The target was a phage protein with the sequence: MKYYHVTPVKNMVAIQKDGLKPETFLAENIELARAFAVLYGWSPYALFEVNISSNAVVISDDHNEEYFKALLKTDSAKCYMTFNDIAKENLTLLGVWEFDRP

The starting design was a 125-residue nanobody (VHH): QVQLQESGGGLVQAGGSLRLSCAASGRTSSLRDMGWFRQAPGKEREFVAAIVLQPGNTKYVDSVKGRFTISRDNSKNTVYLEMNSLKPEDTAVYYCGAAEVAPEFDYSPSDYDYWGQGTQVTVSS

Predicted complex (target, then binder):
């Protein structure tokens, strides 16, 4: 399964070196991941694709899914948390982006 | 340009409860996160709890999980800390902090741009 993680750029090198820690939040798609970066004020942010088994995650209810469904105009806005460390070999850096804060 | 005012501190017996409030005023539209820190005499200011203002995700230090609850009232730019099952080791000055960039993993005082003056919480045994 493919999941998506966003983080402030300052964390990018550590994640590329050491992977992701347990209880890291994952978004089901790129648009949801980017929305978190904007809401958290993370500019610049790094976006990782995470390729792991669906057995390695649990669905997270810490976010307001209905808020994100409305914001993104979509039928699904699910997030997940990891059980264990995610090895760096399961990560692909998709890029680094900026946005203007309001 | 953001001002924070804490309230709700006081003296309480162990096992008791308190609710702290932090009201933000000024240029609050730039804020992304608000949180609570505490400082006991002779110690560094340490993280307690934080909330991302949208969509409302929360984070707690392990020692307060299950006992403390952070929440917010967006219409008033006010954040609350409900403290239950208080222990003498919770005694500290509690500070409200606000940030224009929400922390991800580590919650350090240096991540917060604005601070209140603090409110004393004293838990007697």
């Amino acid at each position: 399964m493919k999941y998506y993680h966003v983080t402030p750029v300052k964390n990018m090198v550590a994640i590329q070196k050491d992977g992701l820690k347990p209880e890291t939040f994952l978004a089901e798609n790129i648009e949801l991941a980017r929305a978190f970066a904007v809401l958290y004020g993370w500019s610049p942010y790094a976006l990782f694709e995470v390729n792991i088994s669906s057995n390695a995650v649990v669905i997270s209810d810490d976010h307001n899914e209905e808020y994100f469904k409305a914001l993104l105009k979509t039928d699904s806005a699910k997030c997940y948390m990891t059980f264990n460390d995610i090895a760096k070999e399961n990560l692909t850096l998709l890029g680094v982006w900026e946005f203007d804060r309001p | 340009q953001v001002q924070l005012q804490e309230s709700g501190g006081g003296l309480v017996q162990a096992g008791g409860s308190l609710r702290l409030s932090c009201a933000a005023s000024g240029r609050t539209s730039s804020l992304r996160d608000m949180g609570w820190f505490r400082q006991a005499p002779g110690k560094e200011r340490e993280f307690v709890a934080a909330i991302v203002l949208q969509p409302g995700n929360t984070k707690y230090v392990d020692s307060v999980k299950g006992r403390f609850t952070i929440s917010r009232d967006n219409s008033k730019n006010t954040v609350y800390l409900e403290m239950n099952s208080l222990k003498p080791e919770d005694t500290a000055v509690y500070y409200c902090g606000a940030a224009e960039v929400a922390p991800e993993f580590d919650y350090s005082p240096s991540d917060y741009d604005y601070w209140g003056q603090g409110t004393q919480v004293t838990v007697s045994s």

Residues are numbered sequentially along each chain, not by an antibody scheme. All structures and changes in binding described here were computed; none was measured.

All three binding loops met the target. In CDR1, Arg32 lay against target Tyr40, Gly41 and Pro102. In CDR2, Val52 rested on target Tyr40, and Pro55 on target Tyr67 and Phe68. In CDR3, Ala102 hydrogen-bonded to target Tyr40 and Trp42, while Glu104 reached target His5, Thr7, Pro8, Asn11 and Trp42. Each variant was made from the best design so far, called the parent. Substitutions always refer to the nanobody.

## Variant 1

Arg32 to Tyr was combined with Ala102 to Phe. The arginine had packed on target Tyr40, Gly41 and Pro102, and the alanine had formed a backbone-to-backbone hydrogen bond with target Tyr40. The pair was predicted to be severely damaging, leaving no reliable binding geometry. Either ring may have crowded the surface around target Tyr40.

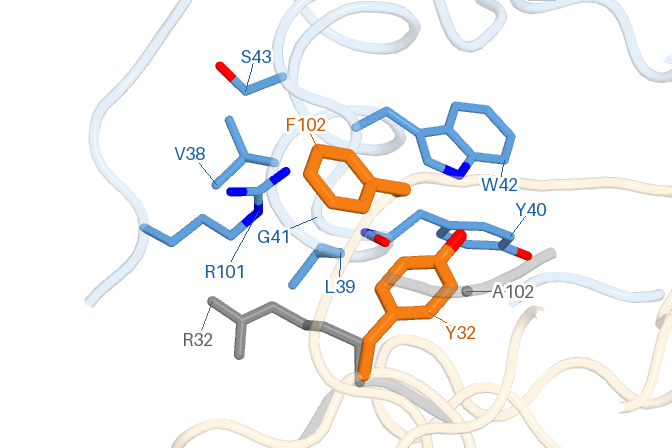
Arg32 to Tyr and Ala102 to Phe, overlaid on the parent's pose near target Tyr40, Gly41 and Trp42, with old side chains gray, new ones orange and target residues blue. Throughout, dashed lines are the polar contacts of just the one model drawn; the description keeps to bonds found in a majority of the models.

## Variant 2

The substitutions were Gln54 to Phe, Pro55 to Ile and Glu104 to Trp. Gln54 had grazed target Leu39 and Tyr67, Pro55 had packed on target Tyr67 and Phe68, and Glu104 had hydrogen-bonded to target His5, Thr7 and Asn11. This variant scored far below the parent and could not be placed with confidence. Two contact patches had changed at once, so the cause remained open.

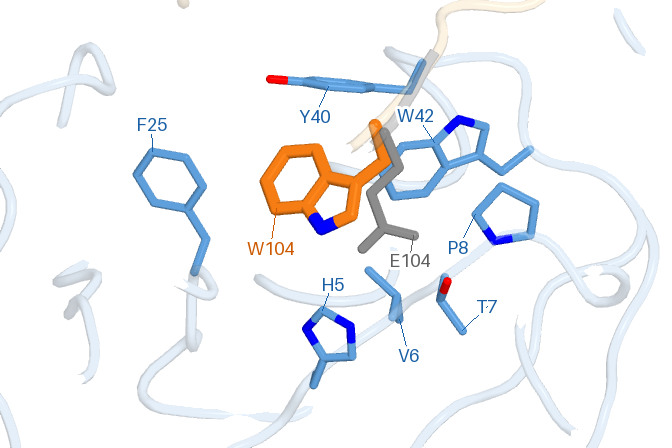
Glu104 to Trp, overlaid on the parent's pose near target His5, Thr7 and Trp42.

## Variant 3

Gln54, at the edge of target Leu39 and Tyr67, became Arg, as did Ser108, which had no stable contact. Both were predicted to be tolerated, with affinity about unchanged, and the parent was retained. Arg54 packed on target Leu39, to no evident benefit, while Arg108 stayed clear of the target.

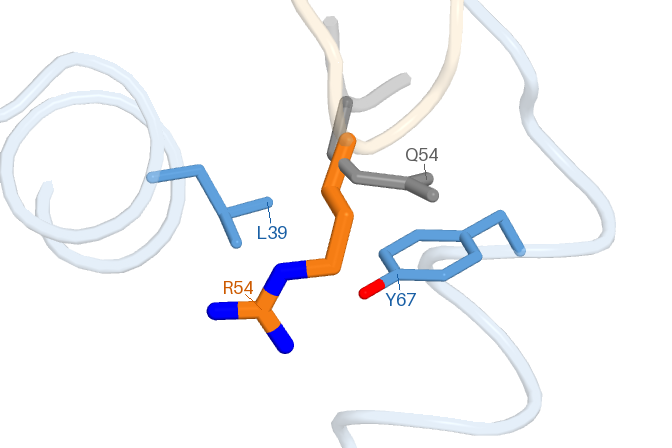
Gln54 to Arg beside target Leu39 and Tyr67.

## Variant 4

Ser30 to Lys accompanied Asn57 to Ile. The serine had no lasting contact, and the asparagine had only brushed target Phe36, Tyr40, Asp62 and His63. The combination was expected to enhance affinity and became the parent. Ile57 packed on target His63, while Lys30 just reached target Pro102. A hydrophobic side chain plausibly suited this largely aromatic patch, although neither substitution was tested alone.

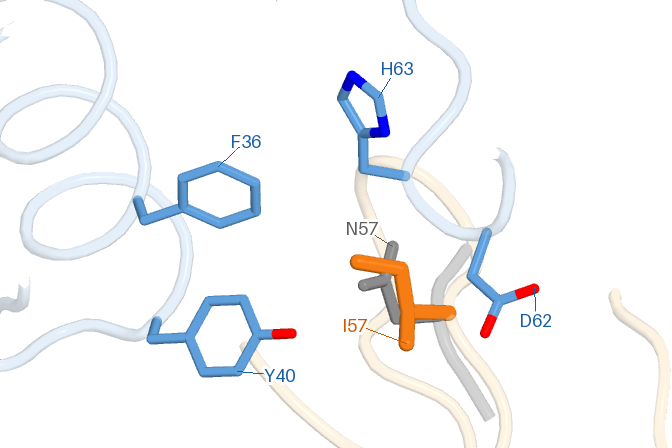
Asn57 to Ile among target Phe36, Tyr40, Asp62 and His63.

## Variant 5

Arg32 to Tyr, Pro55 to Phe and Lys59 to His were made together. In the new parent, Arg32 hydrogen-bonded to the backbone of target Val38, Pro55 still lay on target Tyr67 and Phe68, and Lys59 made no regular contact. A large reduction in affinity was predicted, and no dependable pose emerged. Losing the arginine's hydrogen bond or the proline's rigidity could have been responsible.

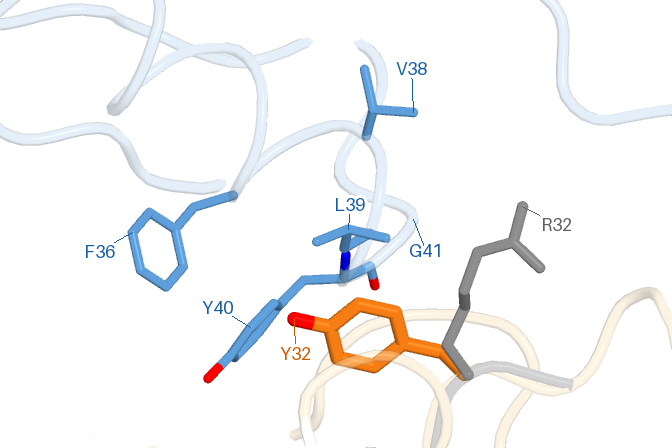
Arg32 to Tyr, overlaid on the parent's pose near target Val38, Tyr40 and Gly41.

## Variant 6

This variant carried Val52 to Met, Ile57 to Leu and Asp111 to Trp. The original residues had, respectively, packed on target Tyr40, packed on target His63 and skimmed target Lys10. It scored well below the parent, a large drop, and its placement was uncertain. Compact β-branched residues may fit the CDR2 positions better, but the added tryptophan confounded that reading.

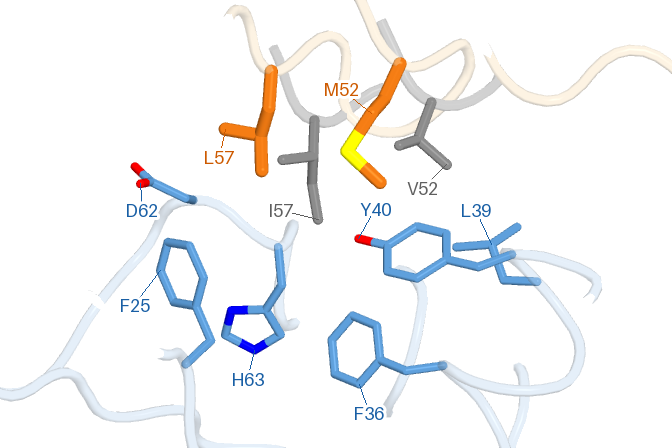
Ile57 to Leu and Val52 to Met near target Phe36, Tyr40 and His63.

## Variant 7

Arg32 to Phe was joined by Gln54 to Gly and Glu104 to Tyr. All three original side chains had hydrogen-bonding roles: Arg32 with the backbone of target Val38, Gln54 now with target Tyr67, and Glu104 with target His5, Thr7 and Asn11. The set was predicted to be highly damaging. No trustworthy complex was obtained, and with every loop altered, no single substitution could be blamed.

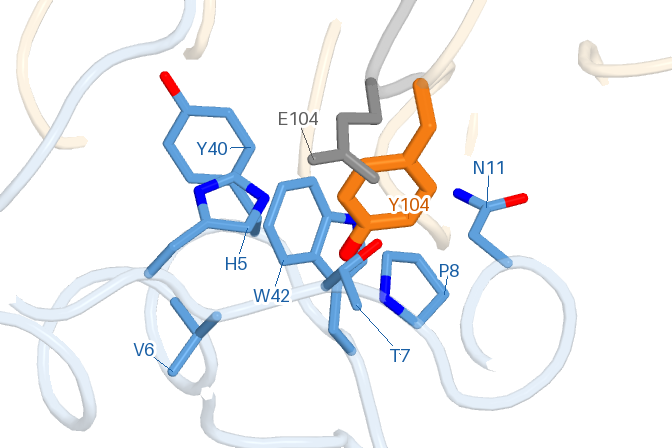
Glu104 to Tyr, overlaid on the parent's pose near target His5, Thr7, Asn11 and Trp42.

## Variant 8

Here the substitutions were Lys30 to Gly, Arg32 to Tyr and Phe105 to Asn. Lys30 had lightly touched target Pro102, and Phe105 target Asn11 and Thr24, while Arg32 had bonded to target Val38. Affinity was expected to fall sharply, and the binding mode was unresolved. Arg32 was the likeliest cause, since the other two had made only marginal contacts.

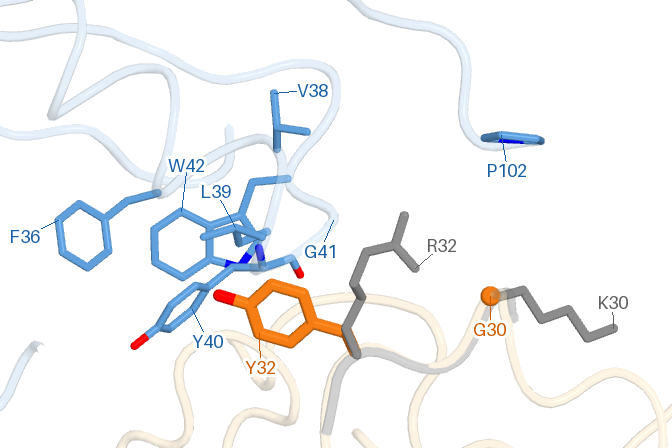
Arg32 to Tyr and Lys30 to Gly, overlaid on the parent's pose near target Val38, Tyr40 and Pro102.

## Variant 9

Arg32 to Met was paired with Glu104 to Tyr, replacing the hydrogen-bond partners of target Val38 and of target His5, Thr7 and Asn11. The variant scored far below the parent, without a credible pose. Methionine is long and flexible like arginine but lacks its hydrogen-bond donors, which may have mattered; the tyrosine's share could not be separated.

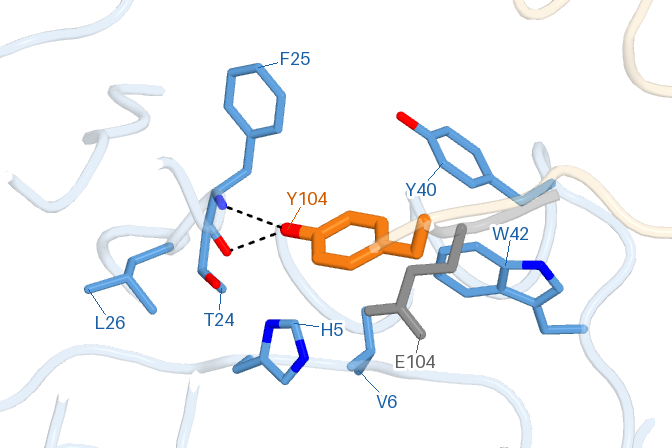
Glu104 to Tyr near target His5, Phe25, Tyr40 and Trp42.

## Variant 10

Ser29 to Phe, Gln54 to Gly and Ser108 to Arg were introduced. Neither serine had made a steady contact, whereas Gln54 had hydrogen-bonded to target Tyr67. The combination was expected to enhance affinity greatly and was carried forward as the parent.

Phe29 packed on target Pro102. Gly54 hardly touched target Tyr67, but neighbouring Pro55 gained packing on target Leu39 and a backbone hydrogen bond to target Asn64. Arg108 sat near the like charge of target Lys10, making it an unlikely source of the gain. The new ring and a more closely seated CDR2 may both have contributed.

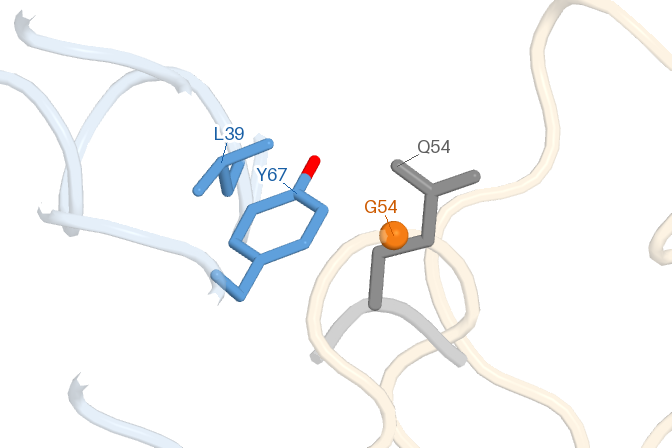
Gln54 to Gly beside target Leu39 and Tyr67.

## Variant 11

Glu100 and Val101 were each changed to Pro. Both had lightly contacted target Tyr40, Gly41 and Arg101, and the valine also target Trp42. The prediction was for severe damage, with no settled orientation. Consecutive prolines may have distorted the backbone that presented Ala102 to the target.

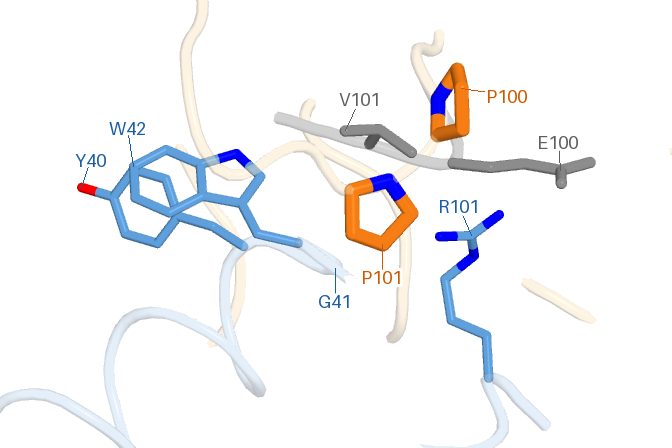
Val101 to Pro and Glu100 to Pro, overlaid on the parent's pose near target Tyr40, Gly41, Trp42 and Arg101.

## Variant 12

Ala102 to Asp was tested alone. The alanine had packed on target Tyr40 and used its backbone to hydrogen-bond to that residue and to target Trp42. This single substitution was expected to reduce affinity drastically, and the complex was no longer well defined. So close an approach probably left little room for a larger side chain, or for water around a charge.

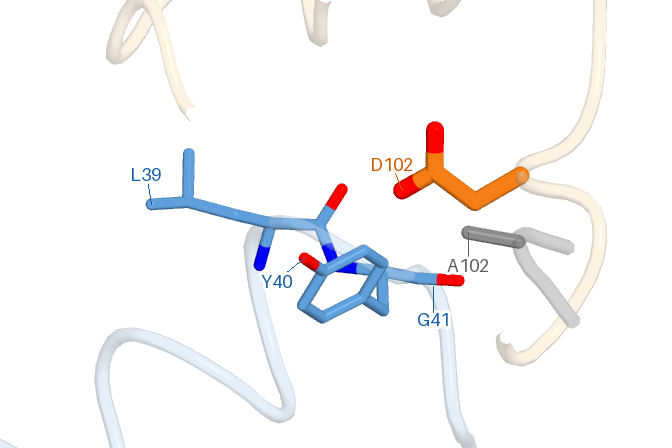
Ala102 to Asp near target Leu39, Tyr40 and Gly41.

## Variant 13

Gly54, in slight contact with target Tyr67, was changed to Asp. The variant scored below the parent. Asp54 packed on target Leu39 and hydrogen-bonded to target Tyr67, and Glu104 gained packing on target Pro8. However, the bonds from Arg32 to target Val38 and from Pro55 to target Asn64 disappeared. A side chain here apparently made local contacts at the expense of the overall fit.

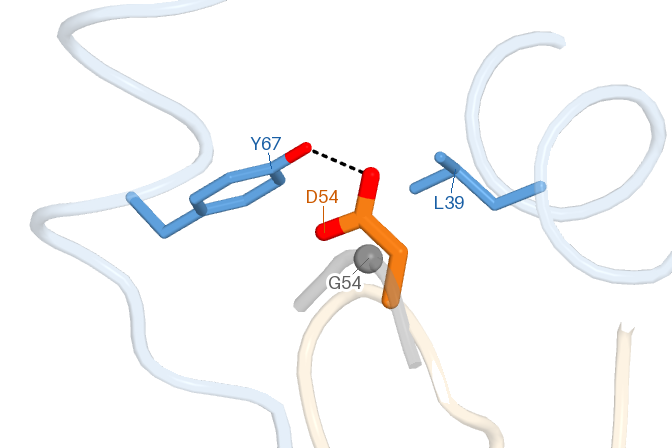
Gly54 to Asp beside target Leu39 and Tyr67.

## Variant 14

Glu104 to Tyr was made on its own. The glutamate had hydrogen-bonded to target His5, Thr7 and Asn11 and packed on target Trp42. The substitution was predicted to be advantageous, and this variant became the parent.

Tyr104 kept the bond to target His5 and packed on target His5, Thr7, Pro8, Asn11 and Trp42. Elsewhere, Ile57 gained packing on target Phe36 and Phe68, and Asp106 formed a salt bridge with target Lys21. The ring probably filled the site better while retaining a polar group. Variants 7 and 9 had also carried this tyrosine, which suggested that their losses arose from replacing Arg32.

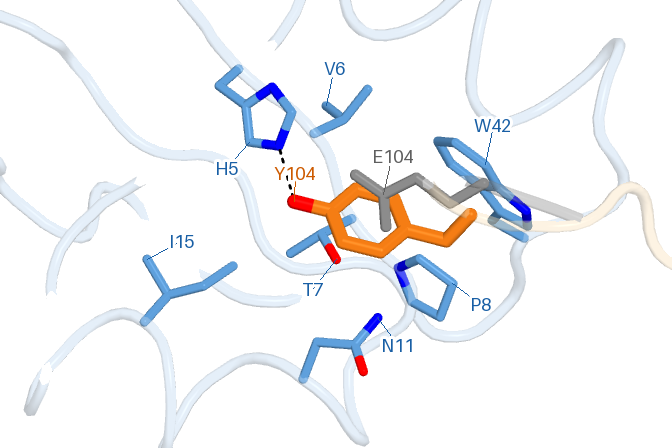
Glu104 to Tyr among target His5, Thr7, Pro8, Asn11 and Trp42.

## Variant 15

Phe29 to Leu, Gly54 to Ser and Tyr104 to Phe were combined. Phe29 had rested on target Pro102, Gly54 had grazed target Tyr67, and Tyr104 had hydrogen-bonded to target His5. Although chemically modest, the set was expected to reduce affinity greatly and gave no convincing pose. Removing the tyrosine hydroxyl, shrinking residue 29 or adding a side chain at 54 could each have contributed.

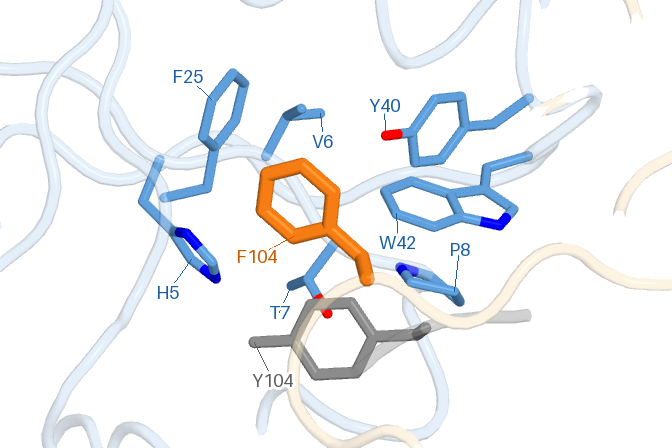
Tyr104 to Phe near target His5, Thr7, Pro8 and Trp42.

## Variant 16

Arg32 to Phe was the only substitution. The arginine had bonded to the backbone of target Val38 and lain along target Tyr40 and Gly41. The variant scored far below the parent and could not be positioned reliably. This isolated the importance of Arg32, probably because it could both pack and donate a hydrogen bond. Every variant replacing it, whether with Tyr, Phe or Met, had fared similarly.

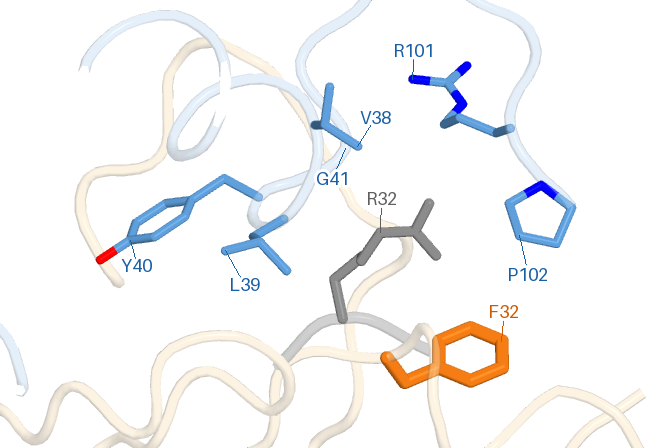
Arg32 to Phe, overlaid on the parent's pose near target Val38, Tyr40 and Gly41.

## Variant 17

Ile57, by now packed against target Phe36, Tyr40, His63 and Phe68, was changed to Thr. This was predicted to be damaging. Thr57 still packed on target His63 and hydrogen-bonded to its backbone, but lost the other aromatic contacts, and Arg32 lost its bond to target Val38. The new polar interaction apparently did not compensate for the missing hydrophobic surface.

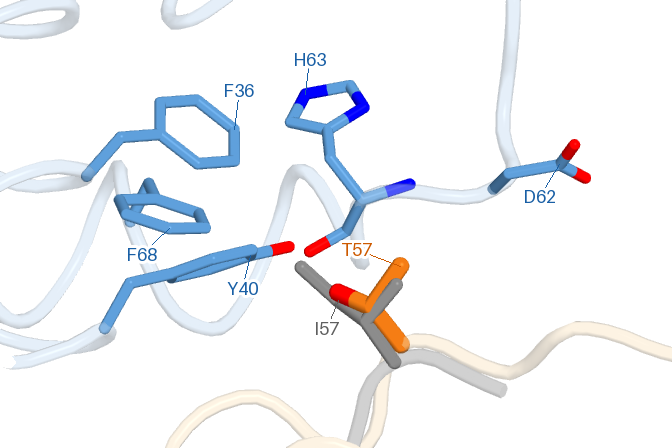
Ile57 to Thr among target Phe36, Tyr40, His63 and Phe68.

## Variant 18

The substitutions were Pro55 to Ala, Tyr104 to Asn and Phe105 to Tyr. Pro55 had packed on target Leu39, Tyr67 and Phe68, Tyr104 had filled the site between target His5 and Trp42, and Phe105 had lain on target Lys21. A large loss of affinity was predicted.

Ala55 no longer reached target Phe68, and Asn104 packed only on target Tyr40 and Trp42. Tyr105 shifted to target Thr24 and Phe25, bonding to the latter's backbone. Val52 gained target Leu39, but Ile57 lost target Phe36, and the Asp106 salt bridge broke. Reduced packing at 55 and 104 probably outweighed the new contacts.

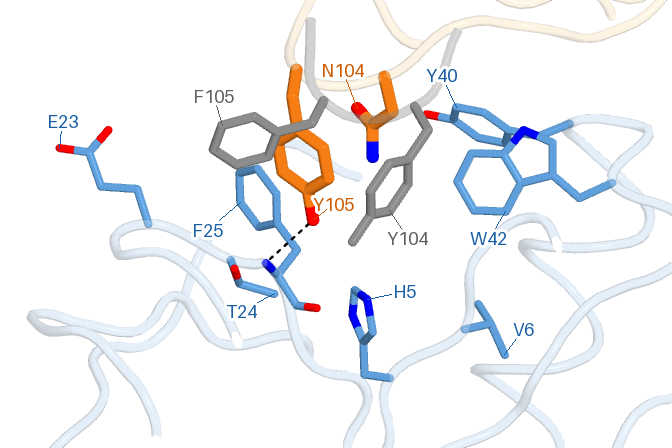
Tyr104 to Asn and Phe105 to Tyr near target His5, Thr24, Phe25 and Trp42.

## Variant 19

Ile57 to Ala was made with Val101 to Arg and Pro103 to Met. Ile57 had occupied the aromatic patch around target Phe36, while Val101 and Pro103 had brushed target Tyr40 and Trp42. The variant scored far below the parent, and its pose was indeterminate. Truncating Ile57 or disturbing the loop on either side of Ala102 could explain this.

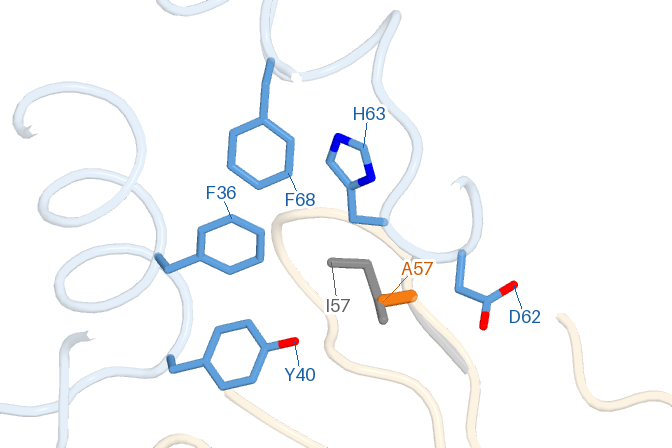
Ile57 to Ala, overlaid on the parent's pose near target Phe36, Tyr40, His63 and Phe68.

## Final design and interface preferences

The best design was variant 14: QVQLQESGGGLVQAGGSLRLSCAASGRTFKLRDMGWFRQAPGKEREFVAAIVLGPGITKYVDSVKGRFTISRDNSKNTVYLEMNSLKPEDTAVYYCGAAEVAPYFDYRPSDYDYWGQGTQVTVSS

It carried Ser29 to Phe, Ser30 to Lys, Gln54 to Gly, Asn57 to Ile, Glu104 to Tyr and Ser108 to Arg. It scored far above the starting design, and its interface was modelled with confidence.

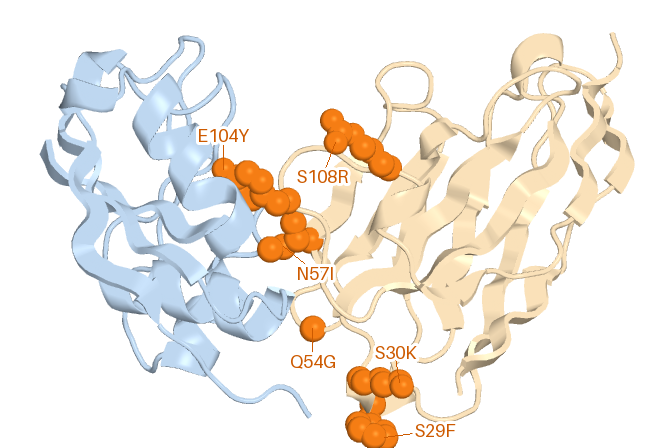
The final complex, with the target pale blue, the nanobody pale orange and side chains that differ from the starting design as orange spheres.

The interface centred on target Val38 to Trp42. There the predictions favored Arg at binder position 32, bonding to the target backbone, and a small, uncharged residue at 102, whose own backbone met target Tyr40 and Trp42. Against the target's aromatic patch of Phe36, Tyr40, His63, Tyr67 and Phe68, they favored compact hydrophobic residues (Val52, Pro55 and Ile57), with Gly at 54. Between target His5 and Trp42, they favored Tyr104, which combined broad packing with a hydrogen bond. Binder Phe29 on target Pro102, and binder Phe105 and Asp106 at target Lys21, completed the edges, although their individual contributions were not isolated.

The predictions argued against replacing Arg32, placing a charge at 102, introducing prolines just before it, putting Asp at 54, or making residue 57 smaller and polar. An added hydrogen bond was not expected to help when it came at the cost of packing or of existing bonds to the target.